The target was an HTH MarR-type domain-containing protein from Streptomycetaceae.

Target sequence: MEEKLSNAPALVEGAVALPVIDRLLHVSRQAELRFGRTCSRFGLQAWEFDVLTTLRTQSPLHEMCPGTIADRLLVSNSTMTNRVNRLEKAGLVERRLSPENRRIVIVRLTDKGREVVDQVIAARKQTEREVLGRGLSEEESSQLSALLGKLDTALVSHDS

Starting binder sequence: MTEKEKRLEEILNLMEVYTRKGRDPLVLVYEFIPKYNMTDEEYEKVYKRIDELIEKYKNSKFYDKLLGKRHDFKNHFKAWKKEQKEKEENQ

Computed backbone of the complex, before any changes:
């Protein structure tokens, strides 16, 4: 259907929609490569850091249900189950049942996990400052963050 | 309506869309909390909405996930409010 529209506007080089999406994908890949190198300095894979930092920075109690972590990281529930298993075996997180509802499993940082992730967060903040500070002002960074938030919402809400 | 009120209404309307797509219905709420200094009244509106979704989808594959989302939201907001109160007392 989408490819059937003969008179649809062609996405040409220089069209606003095409350069934005391509630039987003390229920037994201470059950021992943840089942050991956930072994580490896501490013996962590990027996905290990992503789970740990989600708990450390997006939950005041450093704990979260696995499904919430999976959603924030855009991975499947089965993938997150495997990741939590491996992190628990490494002593970086632990599982417990919610005291309020035993149907709810909670994943939380251990003291070891918190210590490890704090070291990596500090290193990644330095990397982020170098990347953003060379390319964008603080105001531009704020504007970009707001625009990316609008795009993120649009990508989820559009169900055509 | 204020920009804050418009945004909250938009978020409430999107919560079911996110649920049906297998996503976190509260993801936008977590941005709203610090950006607009979410009030207890606004918290109750969101809590009521997630309760409605839990009831509507109680016989679906979304049920257990929604229970977990409500749990995480309640604990997050309570901890955030406690942190805000402590900051005000230390000023």
């Amino acid at each position: 259907m989408e490819e059937k529209l003969s008179n649809a506007p062609a996405l040409v080089e220089g069209a606003v929609a095409l350069p934005v999406i391509d630039r987003l994908l390229h920037v994201s890949r470059q950021a992943e490569l840089r942050f991956g190198r930072t994580c490896s300095r501490f013996g962590l894979q990027a996905w290990e850091f992503d789970v740990l930092t989600t708990l450390r920075t997006q939950s005041p109690l450093h704990e979260m249900c696995p499904g919430t972590i999976a959603d924030r990281l855009l991975v499947s529930n089965s993938t997150m189950t495997n990741r939590v298993n491996r992190l628990e075996k490494a002593g970086l997180v632990e599982r417990r049942l919610s005291p309020e509802n035993r149907r709810i499993v909670i994943v939380r940082l251990t003291d070891k996990g918190r210590e490890v992730v704090d070291q990596v967060i500090a290193a990644r903040k330095q990397t982020e400052r170098e990347v953003l500070g060379r390319g964008l002002s603080e105001e531009e960074s704020s504007q970009l963050s707001a625009l990316l938030g609008k795009l993120d919402t649009a990508l989820v809400s559009h169900d055509s | 309506m204020t920009e804050k009120e418009k945004r909250l209404e938009e978020i409430l309307n999107l919560m079911e869309v996110y649920t049906r797509k297998g996503r976190d219905p509260l993801v936008l709420v977590y941005e709203f909390i610090p950006k607009y200094n979410m009030t207890d009244e606004e918290y109750e509106k969101v809590y009521k909405r997630i309760d409605e979704l839990i009831e509507k989808y109680k016989n679906s594959k979304f049920y257990d996930k929604l229970l977990g989302k409500r749990h995480d939201f309640k604990n997050h907001f309570k901890a955030w409010k406690k942190e805000q109160k402590e900051k005000e007392e230390n000023q």

Every structure and binding effect described here was computed, not measured.

The first candidate changed the binder's arginine 23 to tyrosine, aspartate 24 to phenylalanine and lysine 65 to arginine. It ranked worse than the starting design, which remained the reference. Loop residues Arg23 and Asp24 had rested against target Leu74, Val156 and Asp71, while Lys65 in helix 4 formed a salt bridge to that aspartate. The new complex could not be modelled reliably, leaving the cause unclear.

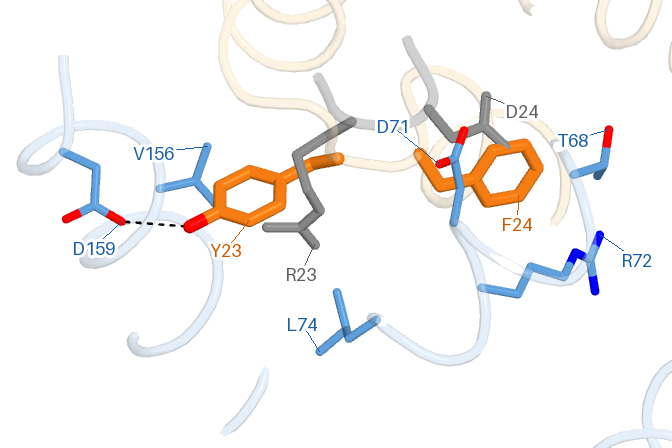
Binder substitutions arginine 23 to tyrosine and aspartate 24 to phenylalanine, with old side chains gray, new ones orange, and target residues including Asp71, Leu74 and Val156 blue. Throughout, dashed lines are the polar contacts of just the one model drawn; the text counts only contacts that most of the models share.

Changing tyrosine 18 to tryptophan, lysine 21 to glutamate and alanine 79 to lysine also gave a negative predicted effect. In the binder's helix 1, Tyr18 and Lys21 had touched target Val156, and Ala79 in helix 4 had fitted against target Pro60 and Leu61. No dependable pose emerged. Extra bulk may have interfered, as may an acid placed where Lys21 had met target Asp159.

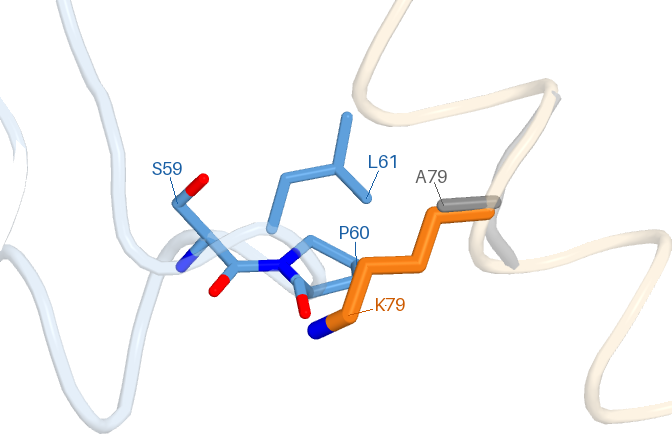
Alanine 79 to lysine, laid onto the earlier pose beside target Ser59, Pro60 and Leu61.

With asparagine 75 changed to threonine, the binder ranked better and became the reference. This helix 4 position had only grazed target Leu61 and Glu63, but threonine packed against the leucine, plausibly because its methyl group suited a nonpolar neighbor. Elsewhere, binder Tyr18 gained a hydrogen bond to target Thr153, and binder Val17 reached target Ser157.

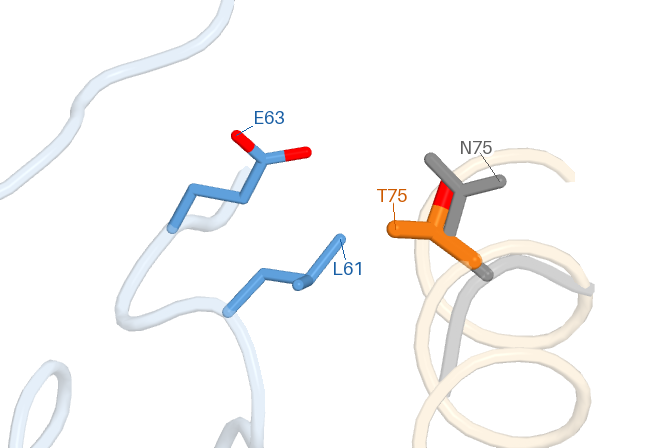
Asparagine 75 to threonine beside target Leu61 and Glu63.

A candidate combining arginine 20 to lysine, glycine 22 to asparagine and lysine 35 to glutamate was far less likely to bind, by the model. Binder positions 20 and 35 had no lasting target contact before or after, and position 22 only brushed target Asp71. The effect seemed indirect: binder Val17 lost its packing, and Tyr18 its hydrogen bond.

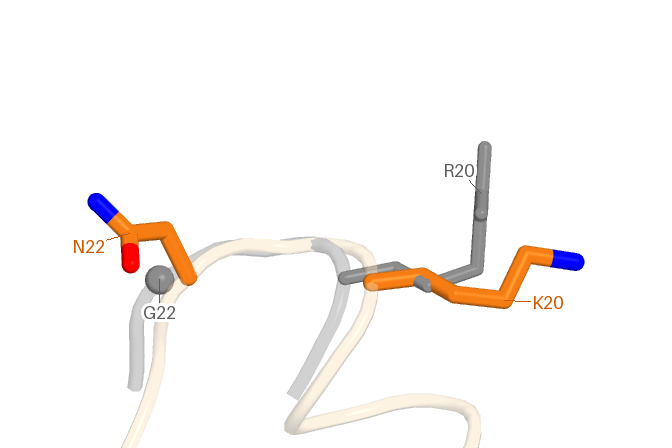
Arginine 20 to lysine and glycine 22 to asparagine, with no target residue close enough to draw.

Arginine 23 to phenylalanine, glycine 68 to isoleucine and tryptophan 80 to isoleucine together ranked worse. The binder's Phe23 still covered target Leu74 and Val156 but could not keep arginine's salt bridge to target Asp152. In helix 4, Ile68 packed against target Cys65, position 80 stayed peripheral, and Asp64 lost its salt bridge to target Arg103. The polar losses may have outweighed the contacts gained.

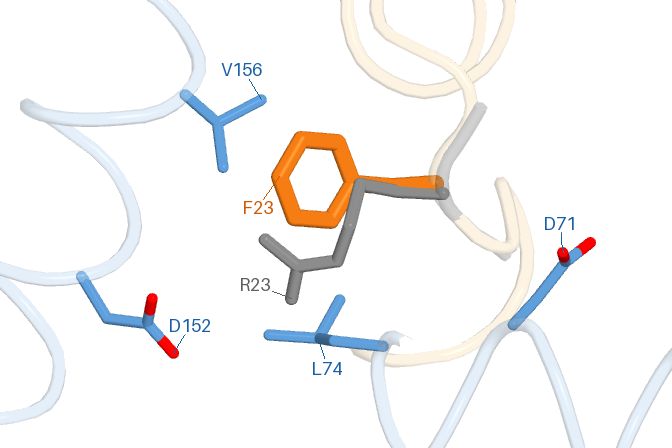
Arginine 23 to phenylalanine among target Asp71, Leu74, Asp152 and Val156.

Changing tyrosine 18 to phenylalanine alone produced what was expected to be a weaker binder. Without the hydroxyl, the hydrogen bond to target Thr153 disappeared and the ring hardly reached target Val156. Binder Val17, Lys21 and Arg23 also lost packing, suggesting that the hydroxyl had helped seat this whole stretch.

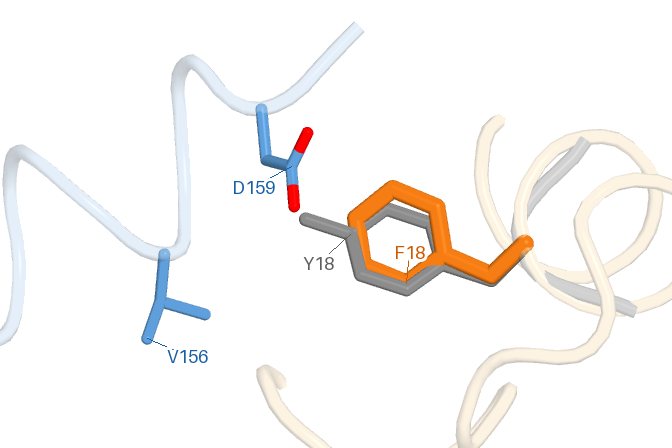
Tyrosine 18 to phenylalanine near target Val156 and Asp159, with the old binder laid onto the new pose.

The substitution of proline 25 to phenylalanine ranked far better and was carried forward. Neither side chain at this helix 2 position held a steady contact with the target. However, binder Asp24 now packed against target Arg72, binder Lys65 hydrogen-bonded to target Asn77, and binder Lys69 lay against target Asp71, while some other contacts lapsed. Replacing the rigid proline perhaps let the binder settle differently.

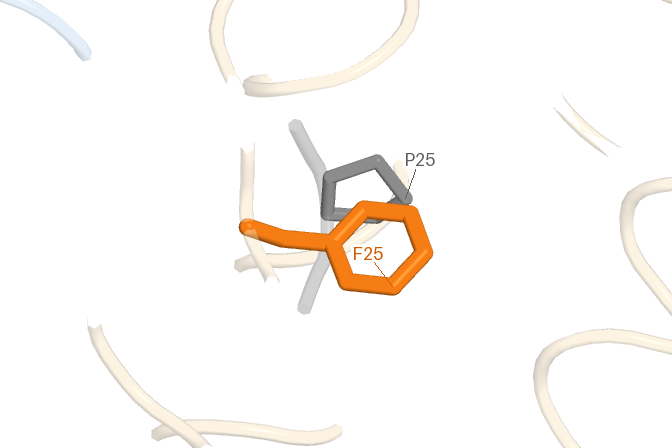
Proline 25 to phenylalanine, with no target residue within drawing range.

For leucine 28 to methionine, lysine 69 to glutamate and aspartate 72 to leucine, the predicted effect was strongly negative. Binder Leu28 had been marginal, but Lys69 had formed a salt bridge with target Asp71, and binder Asp72 had hydrogen-bonded to target Thr68 and the Cys65 backbone. No trustworthy pose was found. Glutamate would be expected to repel the aspartate, and leucine's side chain cannot form hydrogen bonds, although neither substitution was tested alone.

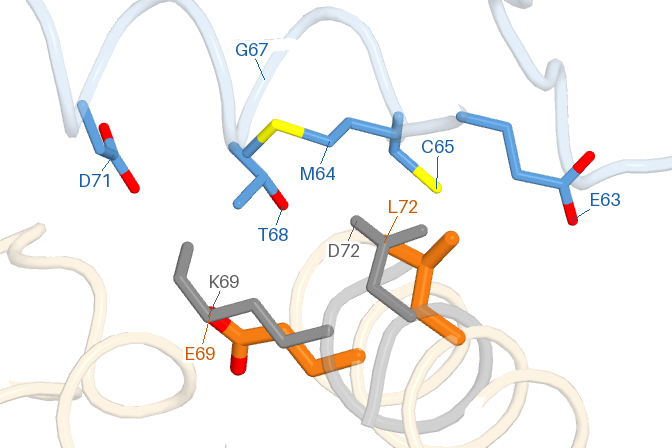
Lysine 69 to glutamate and aspartate 72 to leucine near target Cys65, Thr68 and Asp71.

On its own, arginine 20 to lysine left the ranking essentially unchanged and was not retained. This helix 1 position kept its positive charge and stayed clear of the target. New packing by binder Lys21 and Ala79 brought no evident benefit.

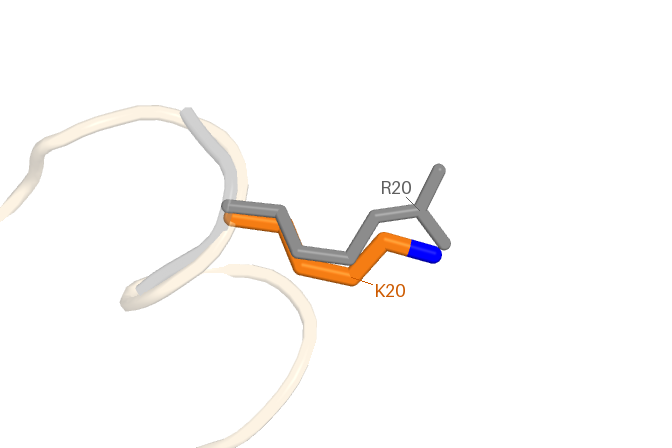
Arginine 20 to lysine, with no target residue near enough to show.

Arginine 20 to lysine, glycine 22 to asparagine and proline 34 to glutamate made a candidate that was more likely to bind, by the model, and it became the reference. The contacts did not explain why: binder positions 20 and 34 remained off the interface, and Asn22 only skimmed target Asp71. Removing a proline may have steadied helix 2. The earlier setback with Lys20 and Asn22 might therefore have come from Glu35, though the reference had since changed.

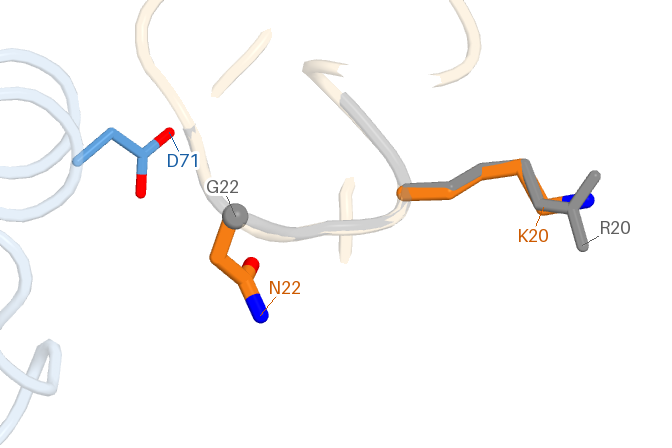
Arginine 20 to lysine and glycine 22 to asparagine, shown with target Asp71.

Valine 27 to phenylalanine had a neutral predicted effect and was set aside. The larger helix 2 side chain kept its packing against target Arg72 and also reached target Gln58. Covering more of this polar surface apparently added little.

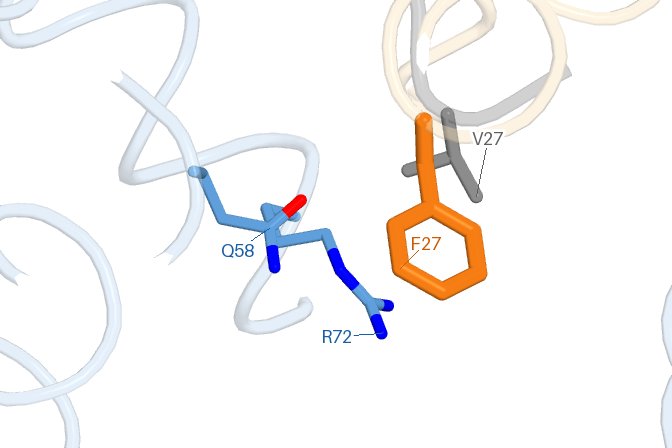
Valine 27 to phenylalanine beside target Gln58 and Arg72.

The binder ranked worse with leucine 14 to glutamate, arginine 23 to glutamine and leucine 26 to valine. Position 14 in helix 1 gave up its packing on target Thr153, Gln23 kept target Val156 but lost Leu74, and Val26 lost a faint contact with target Thr68. Binder Tyr18 also lost its hydrogen bond, so helix 1 probably sat less securely.

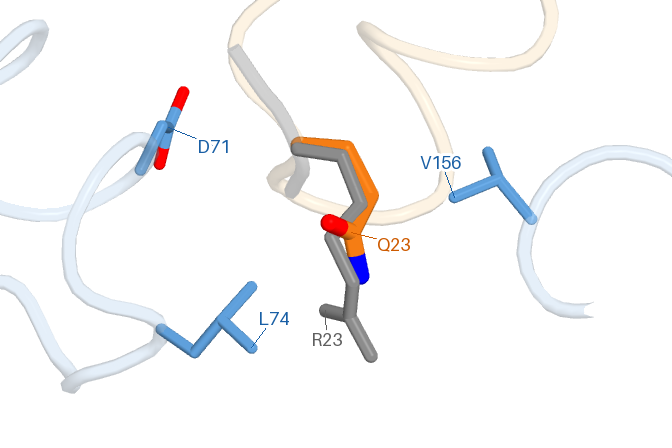
Arginine 23 to glutamine near target Asp71, Leu74 and Val156.

A much weaker binder was expected from tyrosine 18 to leucine, aspartate 24 to asparagine and threonine 75 to phenylalanine. Binder Asn24 preserved the loop's packing, and Phe75 touched target Glu100 as well as Leu61. Leu18, however, let go of both target Thr153 and Val156. Losing the tyrosine was a likely contributor, given the result with phenylalanine there.

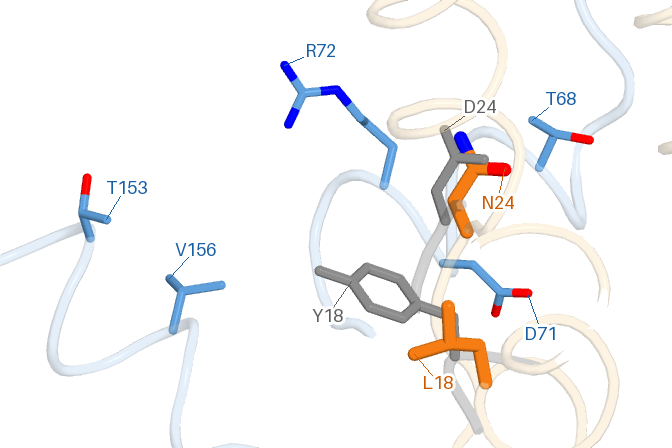
Tyrosine 18 to leucine and aspartate 24 to asparagine, with target Asp71, Arg72, Thr153 and Val156.

Lysine 74 to valine ranked level with the reference and was not adopted. This helix 4 lysine had formed a salt bridge to target Glu100 in the starting design, but by now scarcely touched it. Valine made no lasting contact, so little seemed to have been lost.

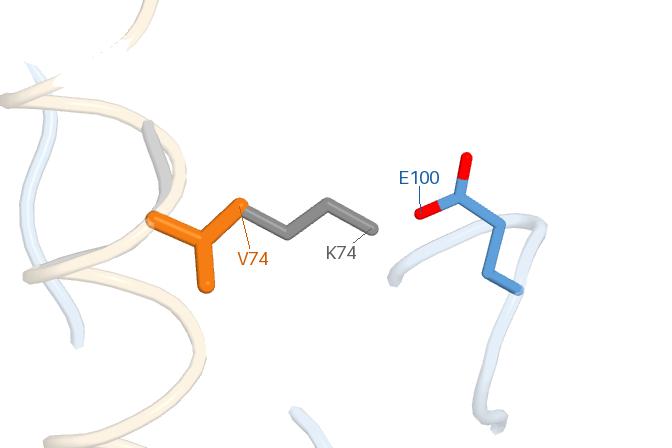
Lysine 74 to valine near target Glu100.

Nor did alanine 79 to glycine appreciably shift the ranking. Removing the methyl group loosened contact with target Pro60, and binder Thr75 left target Leu61. New hydrogen bonds from binder Asp72 and His76 to target Gln58 and Ser59, respectively, may have compensated. Alanine stayed.

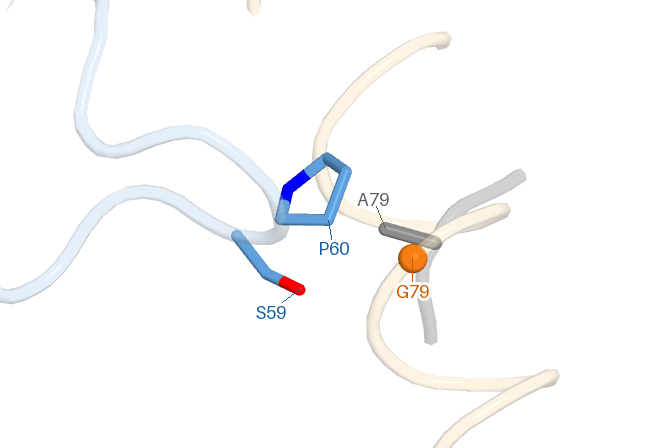
Alanine 79 to glycine beside target Ser59 and Pro60.

After tyrosine 30 to phenylalanine, the candidate was about as likely to bind, by the model, and the reference stood. Both helix 2 rings only grazed the target near Gln58. Unlike that of binder Tyr18, this hydroxyl had no hydrogen bond to the target to lose.

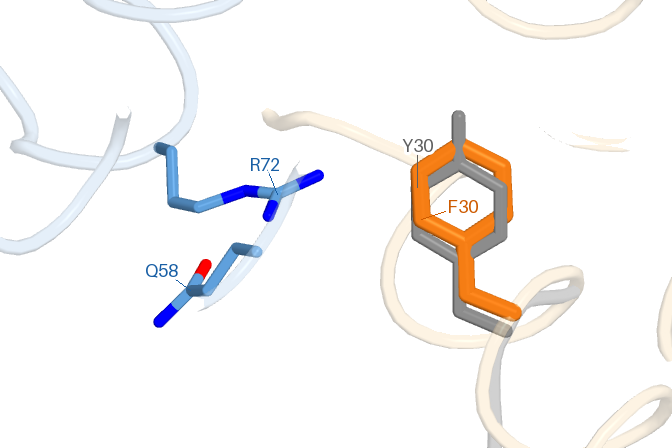
Tyrosine 30 to phenylalanine near target Gln58 and Arg72.

Changing asparagine 22 to isoleucine, arginine 23 to alanine and aspartate 24 to serine ranked far worse. In the binder's loop, Ile22 took over the contact with target Leu74, Ala23 kept only target Val156, and Ser24 lost target Arg72. Binder Lys65 also stopped packing against target Gly67 and Asp71. The shorter side chains at 23 and 24 may have left the loop poorly supported.

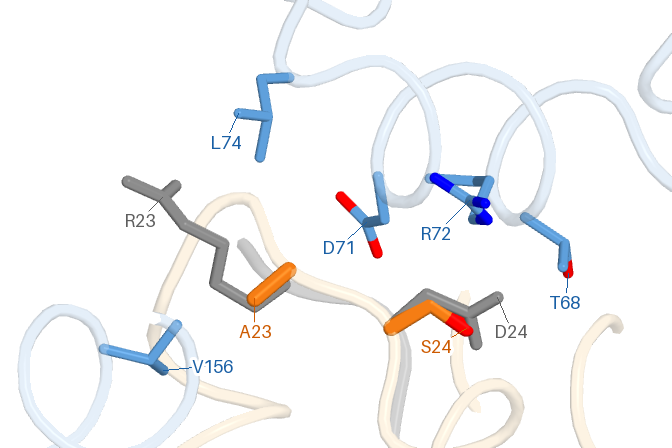
Arginine 23 to alanine and aspartate 24 to serine, with target Asp71, Arg72, Leu74 and Val156.

The best design overall carried arginine 20 to lysine, glycine 22 to asparagine, proline 25 to phenylalanine, proline 34 to glutamate and asparagine 75 to threonine. It ranked far better than the start, and its interface was modelled with confidence.

Final binder sequence: MTEKEKRLEEILNLMEVYTKKNRDFLVLVYEFIEKYNMTDEEYEKVYKRIDELIEKYKNSKFYDKLLGKRHDFKTHFKAWKKEQKEKEENQ

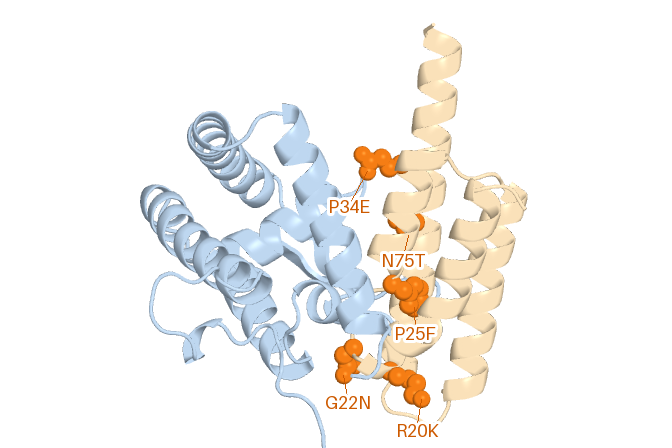
The final complex, with the target pale blue, the binder pale orange and the substituted side chains as orange spheres.

Against this target, the predictions favored tyrosine at binder position 18, its hydroxyl bonded to target Thr153 and its ring against Val156, supported by binder Leu14 and Lys21. In the binder's loop, they favored a long Arg23 across target Leu74 and Val156, with Asp24 beside target Asp71 and Arg72. Along helix 4, the favored design matched charges: binder Lys65 and Lys69 with target Asp71, and binder Asp64 with target Arg103. Binder Asp72 supplied hydrogen bonds to target Cys65 and Thr68, while binder Leu67 and His71 packed around target Ile104, and Thr75 suited target Leu61.

The predictions argued against removing the Tyr18 hydroxyl. Replacing binder Arg23, reversing the charge at 69 and making 72 nonpolar also looked unfavorable, though these were tested only in combinations. Binder positions 20, 27, 30, 74 and 79 tolerated the single substitutions tried, and phenylalanine was strongly favored over proline at 25 despite making no steady contact with the target.